Scientist: The target is the bacterial DNA sulfur modification protein DndE: MSELTLQRIPFTTEADNRLRLLKSRTGITPNILCRLGFCLSLEEVGVPELLPEDYKQGREINRYTLLGKDDLIYVSLLLVRLQRDNISLDKVNDMFLAHVHRGIELLSARVKNVSNVGTLCQLTVLI

The starting minibinder is: PTELEKVMNALLDAFDAEGIKVKTMDEEANDRIQAFTIELIDAEGTTYLLDLARSPEGDIYIDLEIERPDGSHSVYPLTIKHQ

The two are predicted to dock like this:
Amino acid sequence: MSELTLQRIPFTTEADNRLRLLKSRTGITPNILCRLGFCLSLEEVGVPELLPEDYKQGREINRYTLLGKDDLIYVSLLLVRLQRDNISLDKVNDMFLAHVHRGIELLSARVKNVSNVGTLCQLTVLI
Amino acid sequence: PTELEKVMNALLDAFDAEGIKVKTMDEEANDRIQAFTIELIDAEGTTYLLDLARSPEGDIYIDLEIERPDGSHSVYPLTIKHQ
């Protein structure tokens, strides 16, 4: 049975920097930001790109603080998405990382667009 | 208190002795895991993000991020394997 086996989730330096900026702008900790972004990526059209093998690593966050008490729910949602994308469950670790990283980019784009006064409420729909 | 709570309390006491105070603390727990996300700050404006977790297997994960007022940061991961 294929399972998420990563115990620590590495982030590229770019993703790490985006998480720091997002936290500064929103007051939301990186683990919660990652959960919101991950769900955005699971709904996004198209398969996210895999991380390059030679990326430069920034921070790590352990799986259990990253995903929290509902970690199996997030893993289950990922498995459903992989089945819909016809992606082998052997790739669950790679695809988890891909969705987390795309999620940070998608969330960054939404927060950047919140410069308009009336759009802040759209961030709360993701919770 | 759980083993994770003992580790947490020891770390918080050490931070407090150095003037580094808890700003926020959140706990998530169920029958599989226990996790804390703790923000701390000192008088110079340096912030600390302390993540603590116990895995279902009993491993303890400690992650510390330090962000200084000049924008520089350091990250320190530590894993204590269950015996």

Colleague: All structures and binding changes here are computed predictions, not measurements.

Scientist: Is the binder edit Y61F predicted to weaken binding?

Colleague: No, to strengthen it, so this becomes the working design. Removing the hydroxyl on the binder's fourth strand costs a hydrogen bond to target Q7, but the ring still rests against target Q7, R8, N62 and Y64. That packing seems to be what matters.

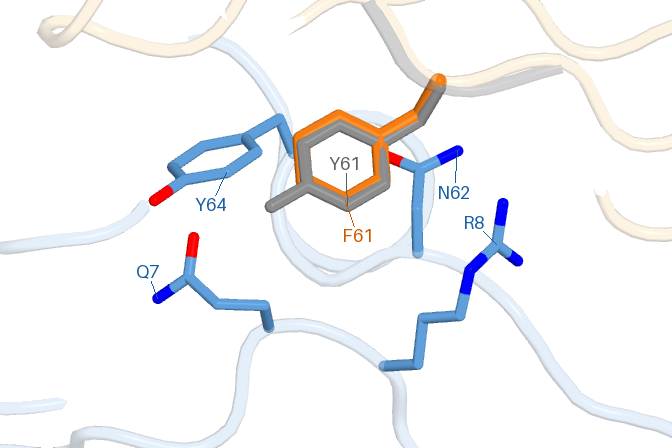
Y61F, with the old side chain gray, the new one orange, and target Q7, R8, N62 and Y64 blue. Dashes in these pictures mark polar contacts in a single prediction; only those that persist from model to model count as bonds in the text.

Scientist: Is the T79W variant a stronger or weaker binder than the working design?

Colleague: Weaker, by prediction. This fifth-strand threonine hydrogen-bonds to target R8, whereas tryptophan finds no lasting partner. Binder E67 also loses its salt bridge to target R20, and binder E39 its contact with target T29.

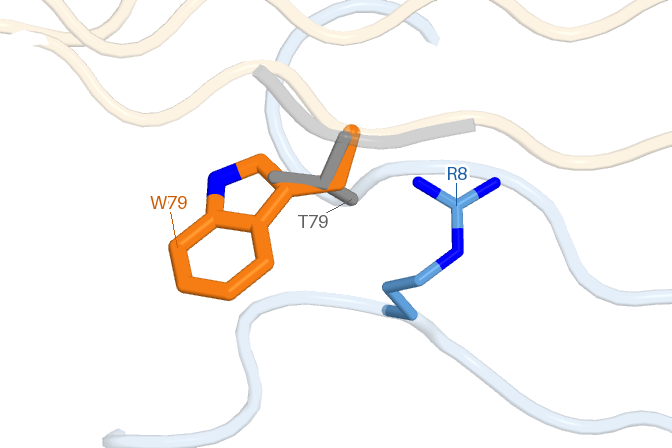
T79W beside target R8.

Scientist: True or false: with P56W, the binder is expected to bind less well.

Colleague: True, far less well. The loop proline lies against target Y64, and with tryptophan the binder cannot be placed reliably. The loop may depend on proline's rigid backbone.

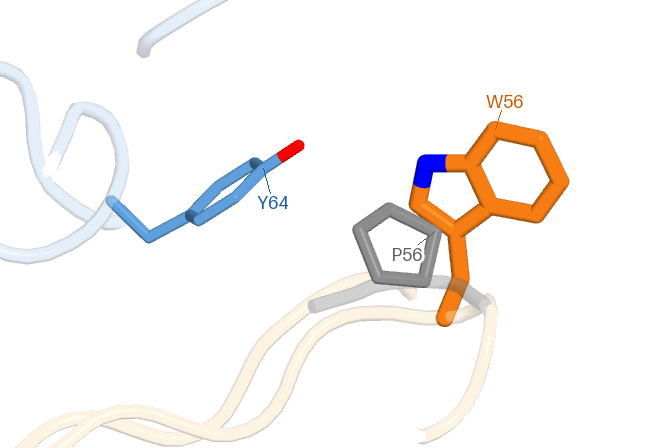
P56W laid onto the earlier pose, with target Y64.

Scientist: How does S55M stack up on predicted binding?

Colleague: Far behind. This serine in the binder's third strand also touches target Y64. Methionine may be too long for the space, but its pose is too uncertain to tell.

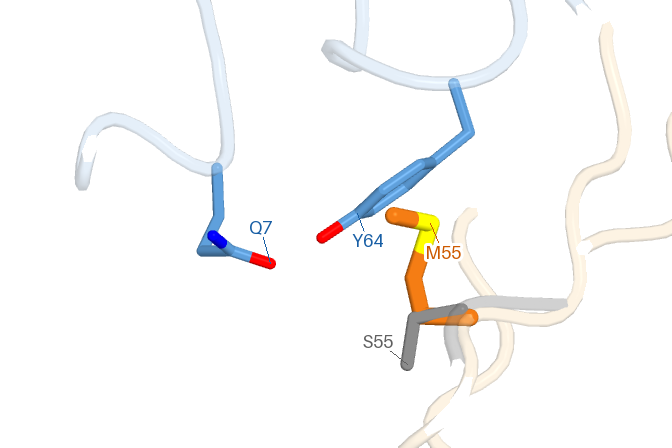
S55M laid onto the earlier pose, with target Q7 and Y64.

Scientist: Does E67D weaken modelled binding?

Colleague: Yes, it does. Either acid on the fourth strand forms a salt bridge with target R20, and binder E28 even gains a hydrogen bond to the backbone of target K69. The contacts don't explain the loss.

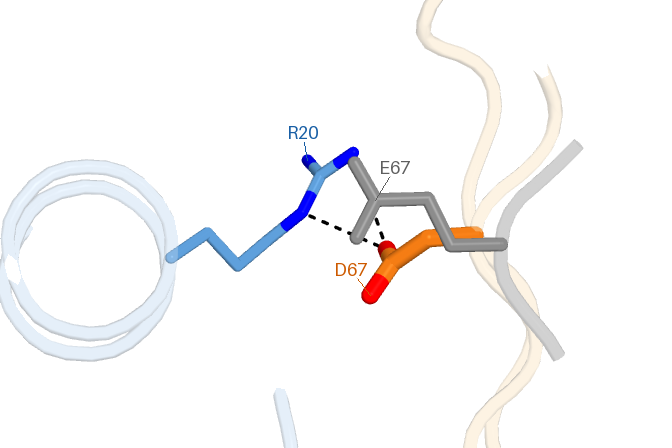
E67D beside target R20.

Scientist: Is V75E predicted to bind more strongly or more weakly?

Colleague: Much more weakly. Valine, on the fifth strand, leans on target R59, while glutamate yields no trustworthy pose. An acid might seem to suit arginine, but it may lose nonpolar contact and be repelled by nearby target D16.

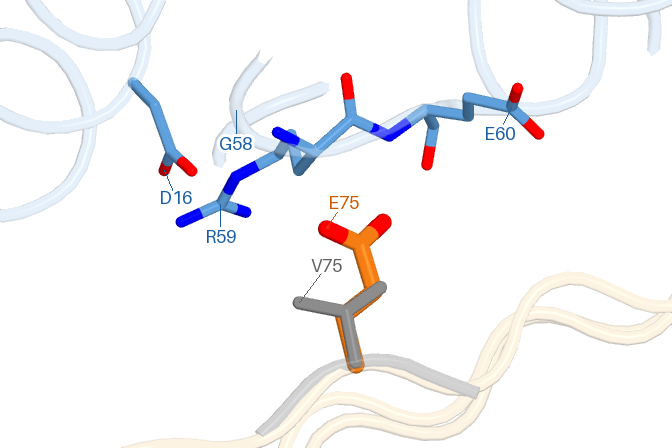
V75E laid onto the earlier pose, with target D16, G58, R59 and E60.

Scientist: True or false: E65D, on the fourth strand, lowers predicted affinity.

Colleague: False; it raises it, and the edit joins the working design. Both acids pair with target R59 and sit near the like charge of target D16, but aspartate also pairs with target R20. That extra salt bridge plausibly explains the gain.

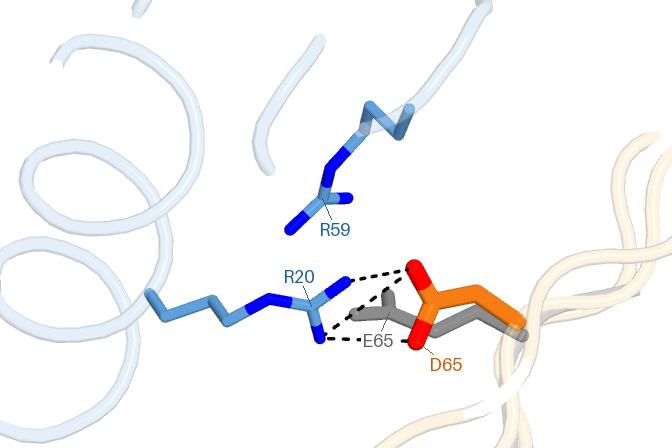
E65D with target R20 and R59.

Scientist: How does P56V compare with this new working design?

Colleague: Far behind in predicted binding. Proline's fit against target Y64 gives way to an uncertain pose. Since compact valine fares badly like bulky tryptophan, proline's shaping of the loop probably matters more than size.

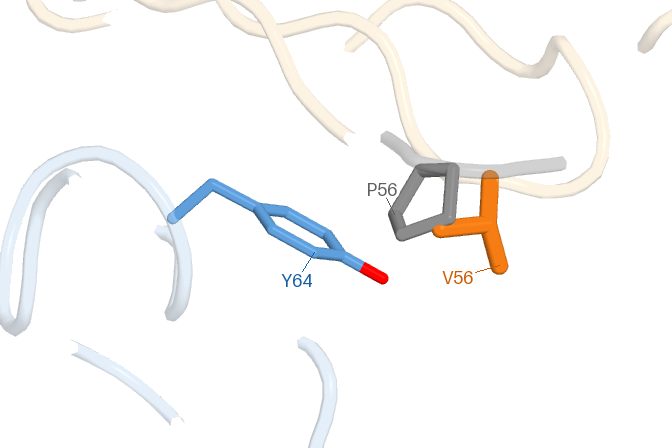
P56V beside target Y64.

Scientist: Is V75I expected to weaken binding?

Colleague: No, predicted binding looks unaffected, and valine stays. Isoleucine rests on target R59 just as valine does, suggesting that either branched, nonpolar side chain serves.

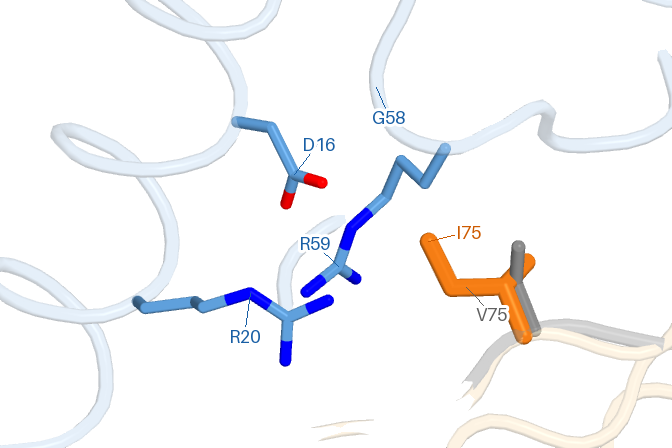
V75I with target D16, R20, G58 and R59.

Scientist: Is the F61V variant stronger or weaker?

Colleague: Far weaker, as modelled. The ring touches target Q7, R8, N62 and Y64; valine holds none of them, and the binder sits differently. Valine is probably too short to reach.

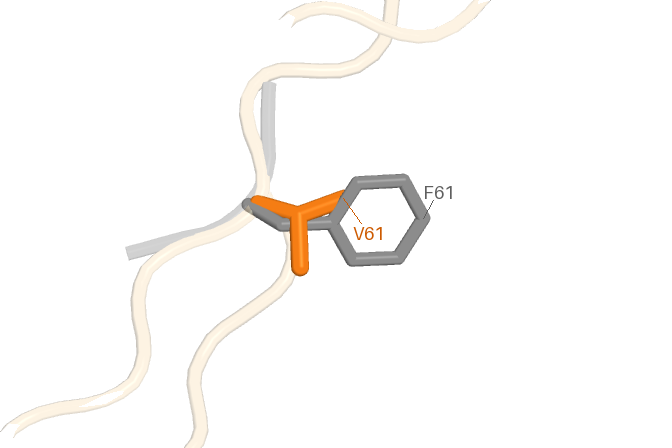
F61V, with the old binder laid onto the new pose.

Scientist: True or false: E67D, now alongside binder D65, reduces predicted binding.

Colleague: True, and sharply in this trial. Binder D67 keeps the salt bridge to target R20, and the backbone of binder G71 gains a hydrogen bond to it, but binder D65 loses its own bridge there. Glutamate's length may let both acids share that arginine.

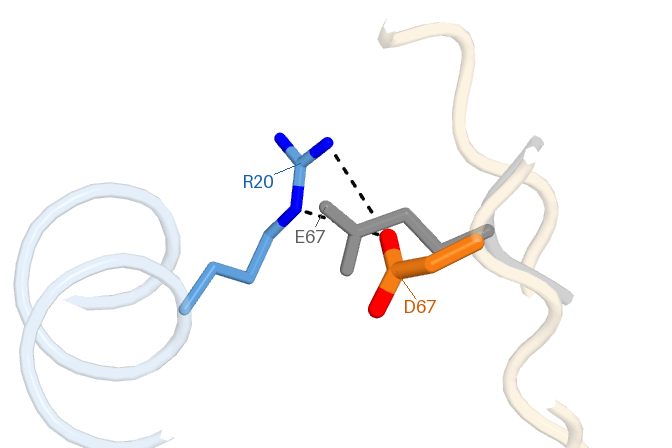
E67D next to target R20.

Scientist: How does D63H stack up against the working design?

Colleague: Far behind, by prediction. This fourth-strand aspartate forms a salt bridge with target R8 and hydrogen-bonds to both the backbone and side chain of target N62. Histidine keeps none of that, and the binder changes pose. A bulkier ring without the negative charge apparently cannot support this network.

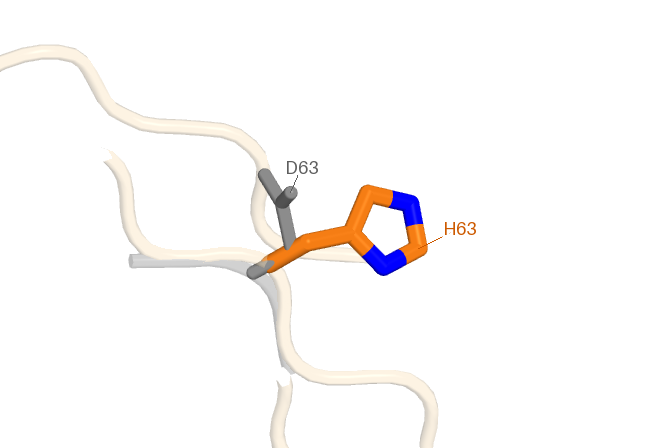
D63H, with the old binder laid onto the new pose.

Scientist: Does E28K, on the first strand, weaken computed binding?

Colleague: Yes, greatly. Glutamate makes a salt bridge with R35 in a target helix, while lysine has no steady partner and the binder settles differently. Reversing the charge probably turns attraction into repulsion.

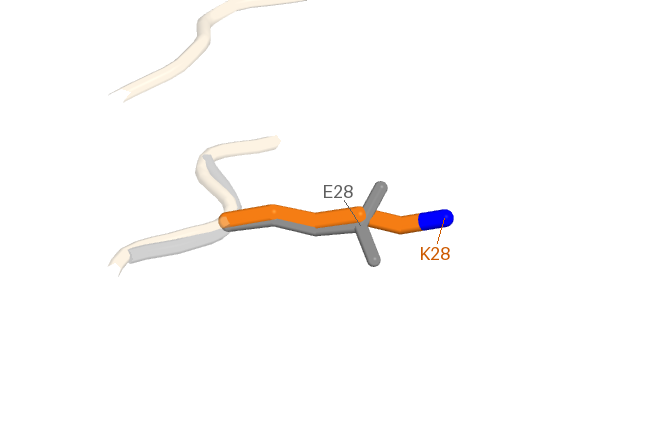
E28K, with the old binder laid onto the new pose.

Scientist: Is the L78D variant predicted to be a stronger or weaker binder?

Colleague: Much stronger, so the edit enters the working design. Either residue at this fifth-strand position hydrogen-bonds to target R8 through its backbone, and the backbone of binder I62 now does too. Aspartate forms no salt bridge, so the contacts explain the gain only partly, though its negative charge may help position the arginine.

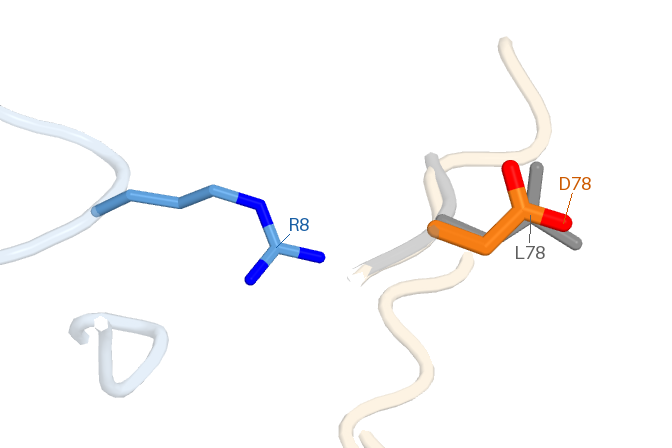
L78D beside target R8.

Scientist: True or false: with L49Y, modelled binding falls below that of the working design.

Colleague: True, it does. Leucine, on the third strand, nestles against target P30, whereas tyrosine only grazes target K23. Binder T37 and E39 also lose contact with target T29, and binder T37 loses its hydrogen bond to target N31. The larger ring may push that patch apart.

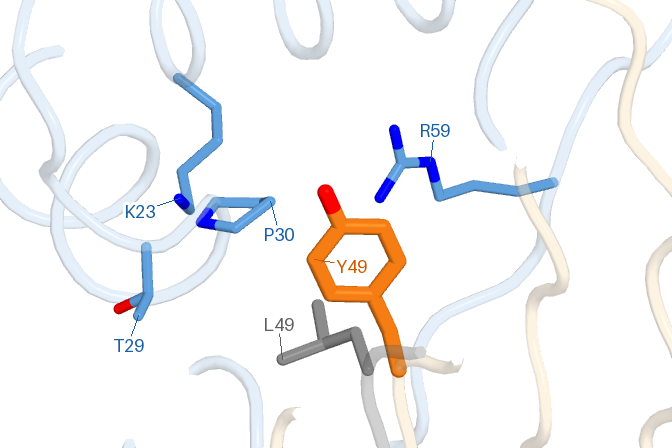
L49Y with target K23, T29, P30 and R59.

Scientist: How does F61L compare on predicted binding?

Colleague: Roughly level, and phenylalanine stays. Leucine gives up target Q7 but still reaches target R8, N62 and Y64. Binder E28 meanwhile comes to rest on target G68 and K69, hydrogen-bonding to the latter's backbone. Set beside valine, this suggests that nonpolar reach matters more than an aromatic ring.

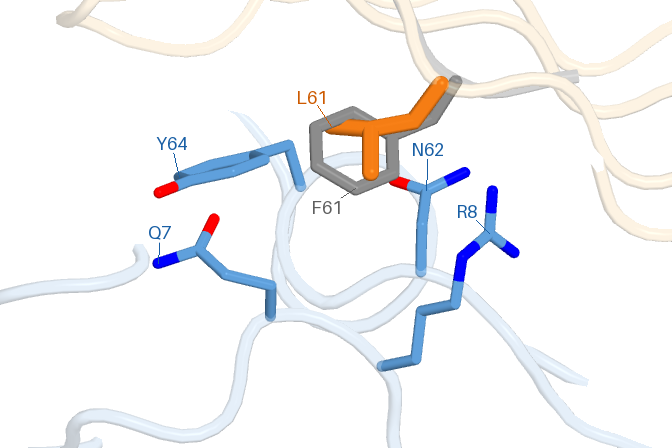
F61L with target Q7, R8, N62 and Y64.

Scientist: Does I62Q, on the fourth strand, weaken modelled binding?

Colleague: No, it looks about the same, and isoleucine stays. Its backbone hydrogen bond to target R8 gives way to a glancing contact with glutamine, while binder E28 gains contact with target K69. These changes may offset each other, or that hydrogen bond may contribute little.

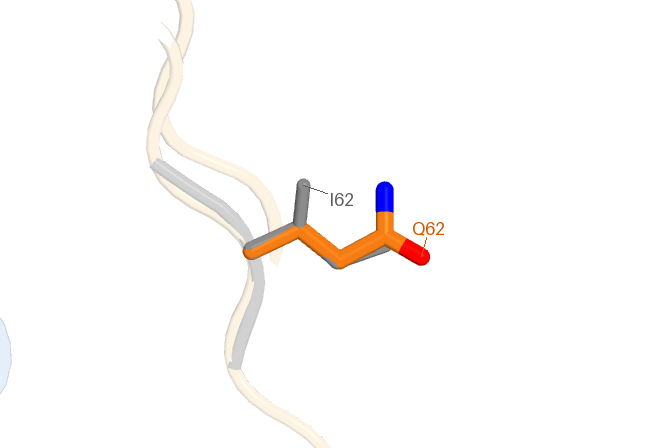
A close-up of binder edit I62Q.

Scientist: Is the A53L variant expected to be stronger or weaker?

Colleague: Far weaker. This third-strand alanine just brushes target N62, Y64 and T65. Leucine presses against target N62 and Y64, while binder I33 gains contact with target G68 and binder E39 with target K23. But binder S55 loses target Y64, and binder F61 loses target Q7 and R8. The extra bulk seems to displace more useful packing.

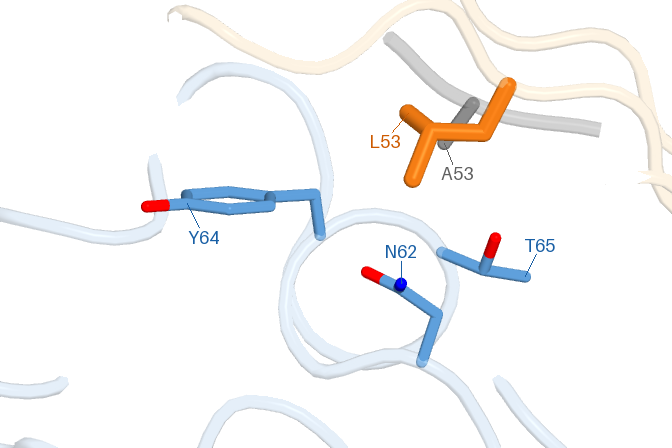
A53L with target N62, Y64 and T65.

Scientist: True or false: A53N lowers predicted affinity.

Colleague: True, by a lot. Asparagine replaces alanine's light touch with packing against target Y64 and a hydrogen bond to target T65, yet binder F61 comes away from target Q7, R8 and Y64. Both a polar and a nonpolar replacement disturb that ring, which points to size as the problem.

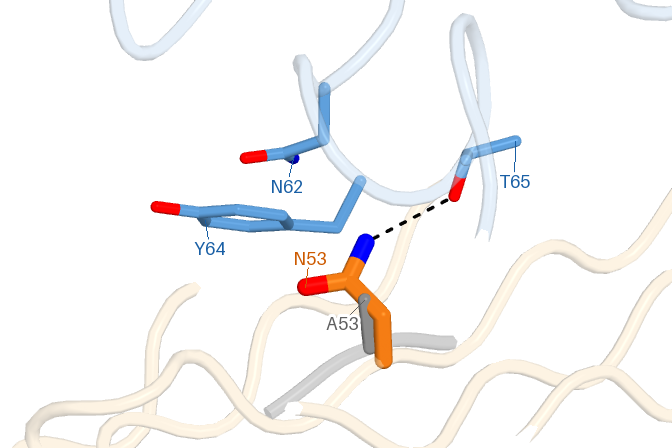
A53N with target N62, Y64 and T65.

Scientist: Which design comes out best overall?

Colleague: The one carrying Y61F, E65D and L78D, predicted to bind far better than the start: PTELEKVMNALLDAFDAEGIKVKTMDEEANDRIQAFTIELIDAEGTTYLLDLARSPEGDIFIDLDIERPDGSHSVYPDTIKHQ

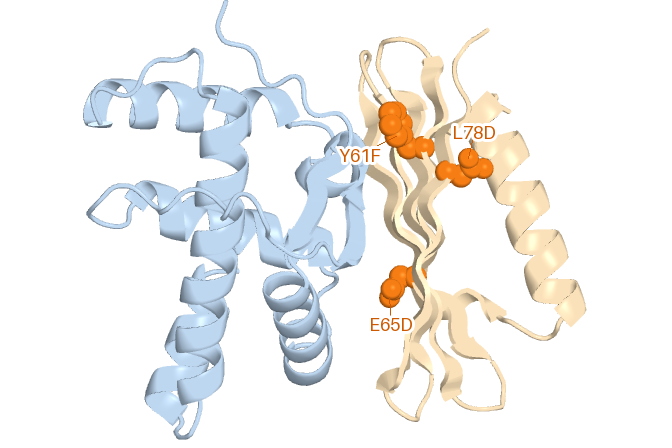
The final complex, with the target pale blue, the binder pale orange, and side chains that differ from the start as orange spheres.

Scientist: What does this target want from a binder?

Colleague: The predictions favor strands that present acids to its arginines. In the final model, binder E28 pairs with target R35, binder D63 with target R8, and binder D65 and E67 with target R20. Length matters, with aspartate preferred at binder position 65 and glutamate at 67. Near target R8, aspartate beats leucine at binder position 78, and hydrogen-bonding threonine beats tryptophan at 79.

Around target Y64, they favor phenylalanine or leucine at binder position 61, together with the binder's small A53 and S55 and rigid P56. Binder L49 suits target P30, and valine or isoleucine at binder position 75 suits target R59.

They argue against extra bulk at binder positions 49, 53, 55 and 79, replacing the proline at 56, shrinking 61 to valine, or giving up the acids at 28 and 63. Nor does every arginine call for an acid: binder position 75, near target D16, is predicted to do far better nonpolar.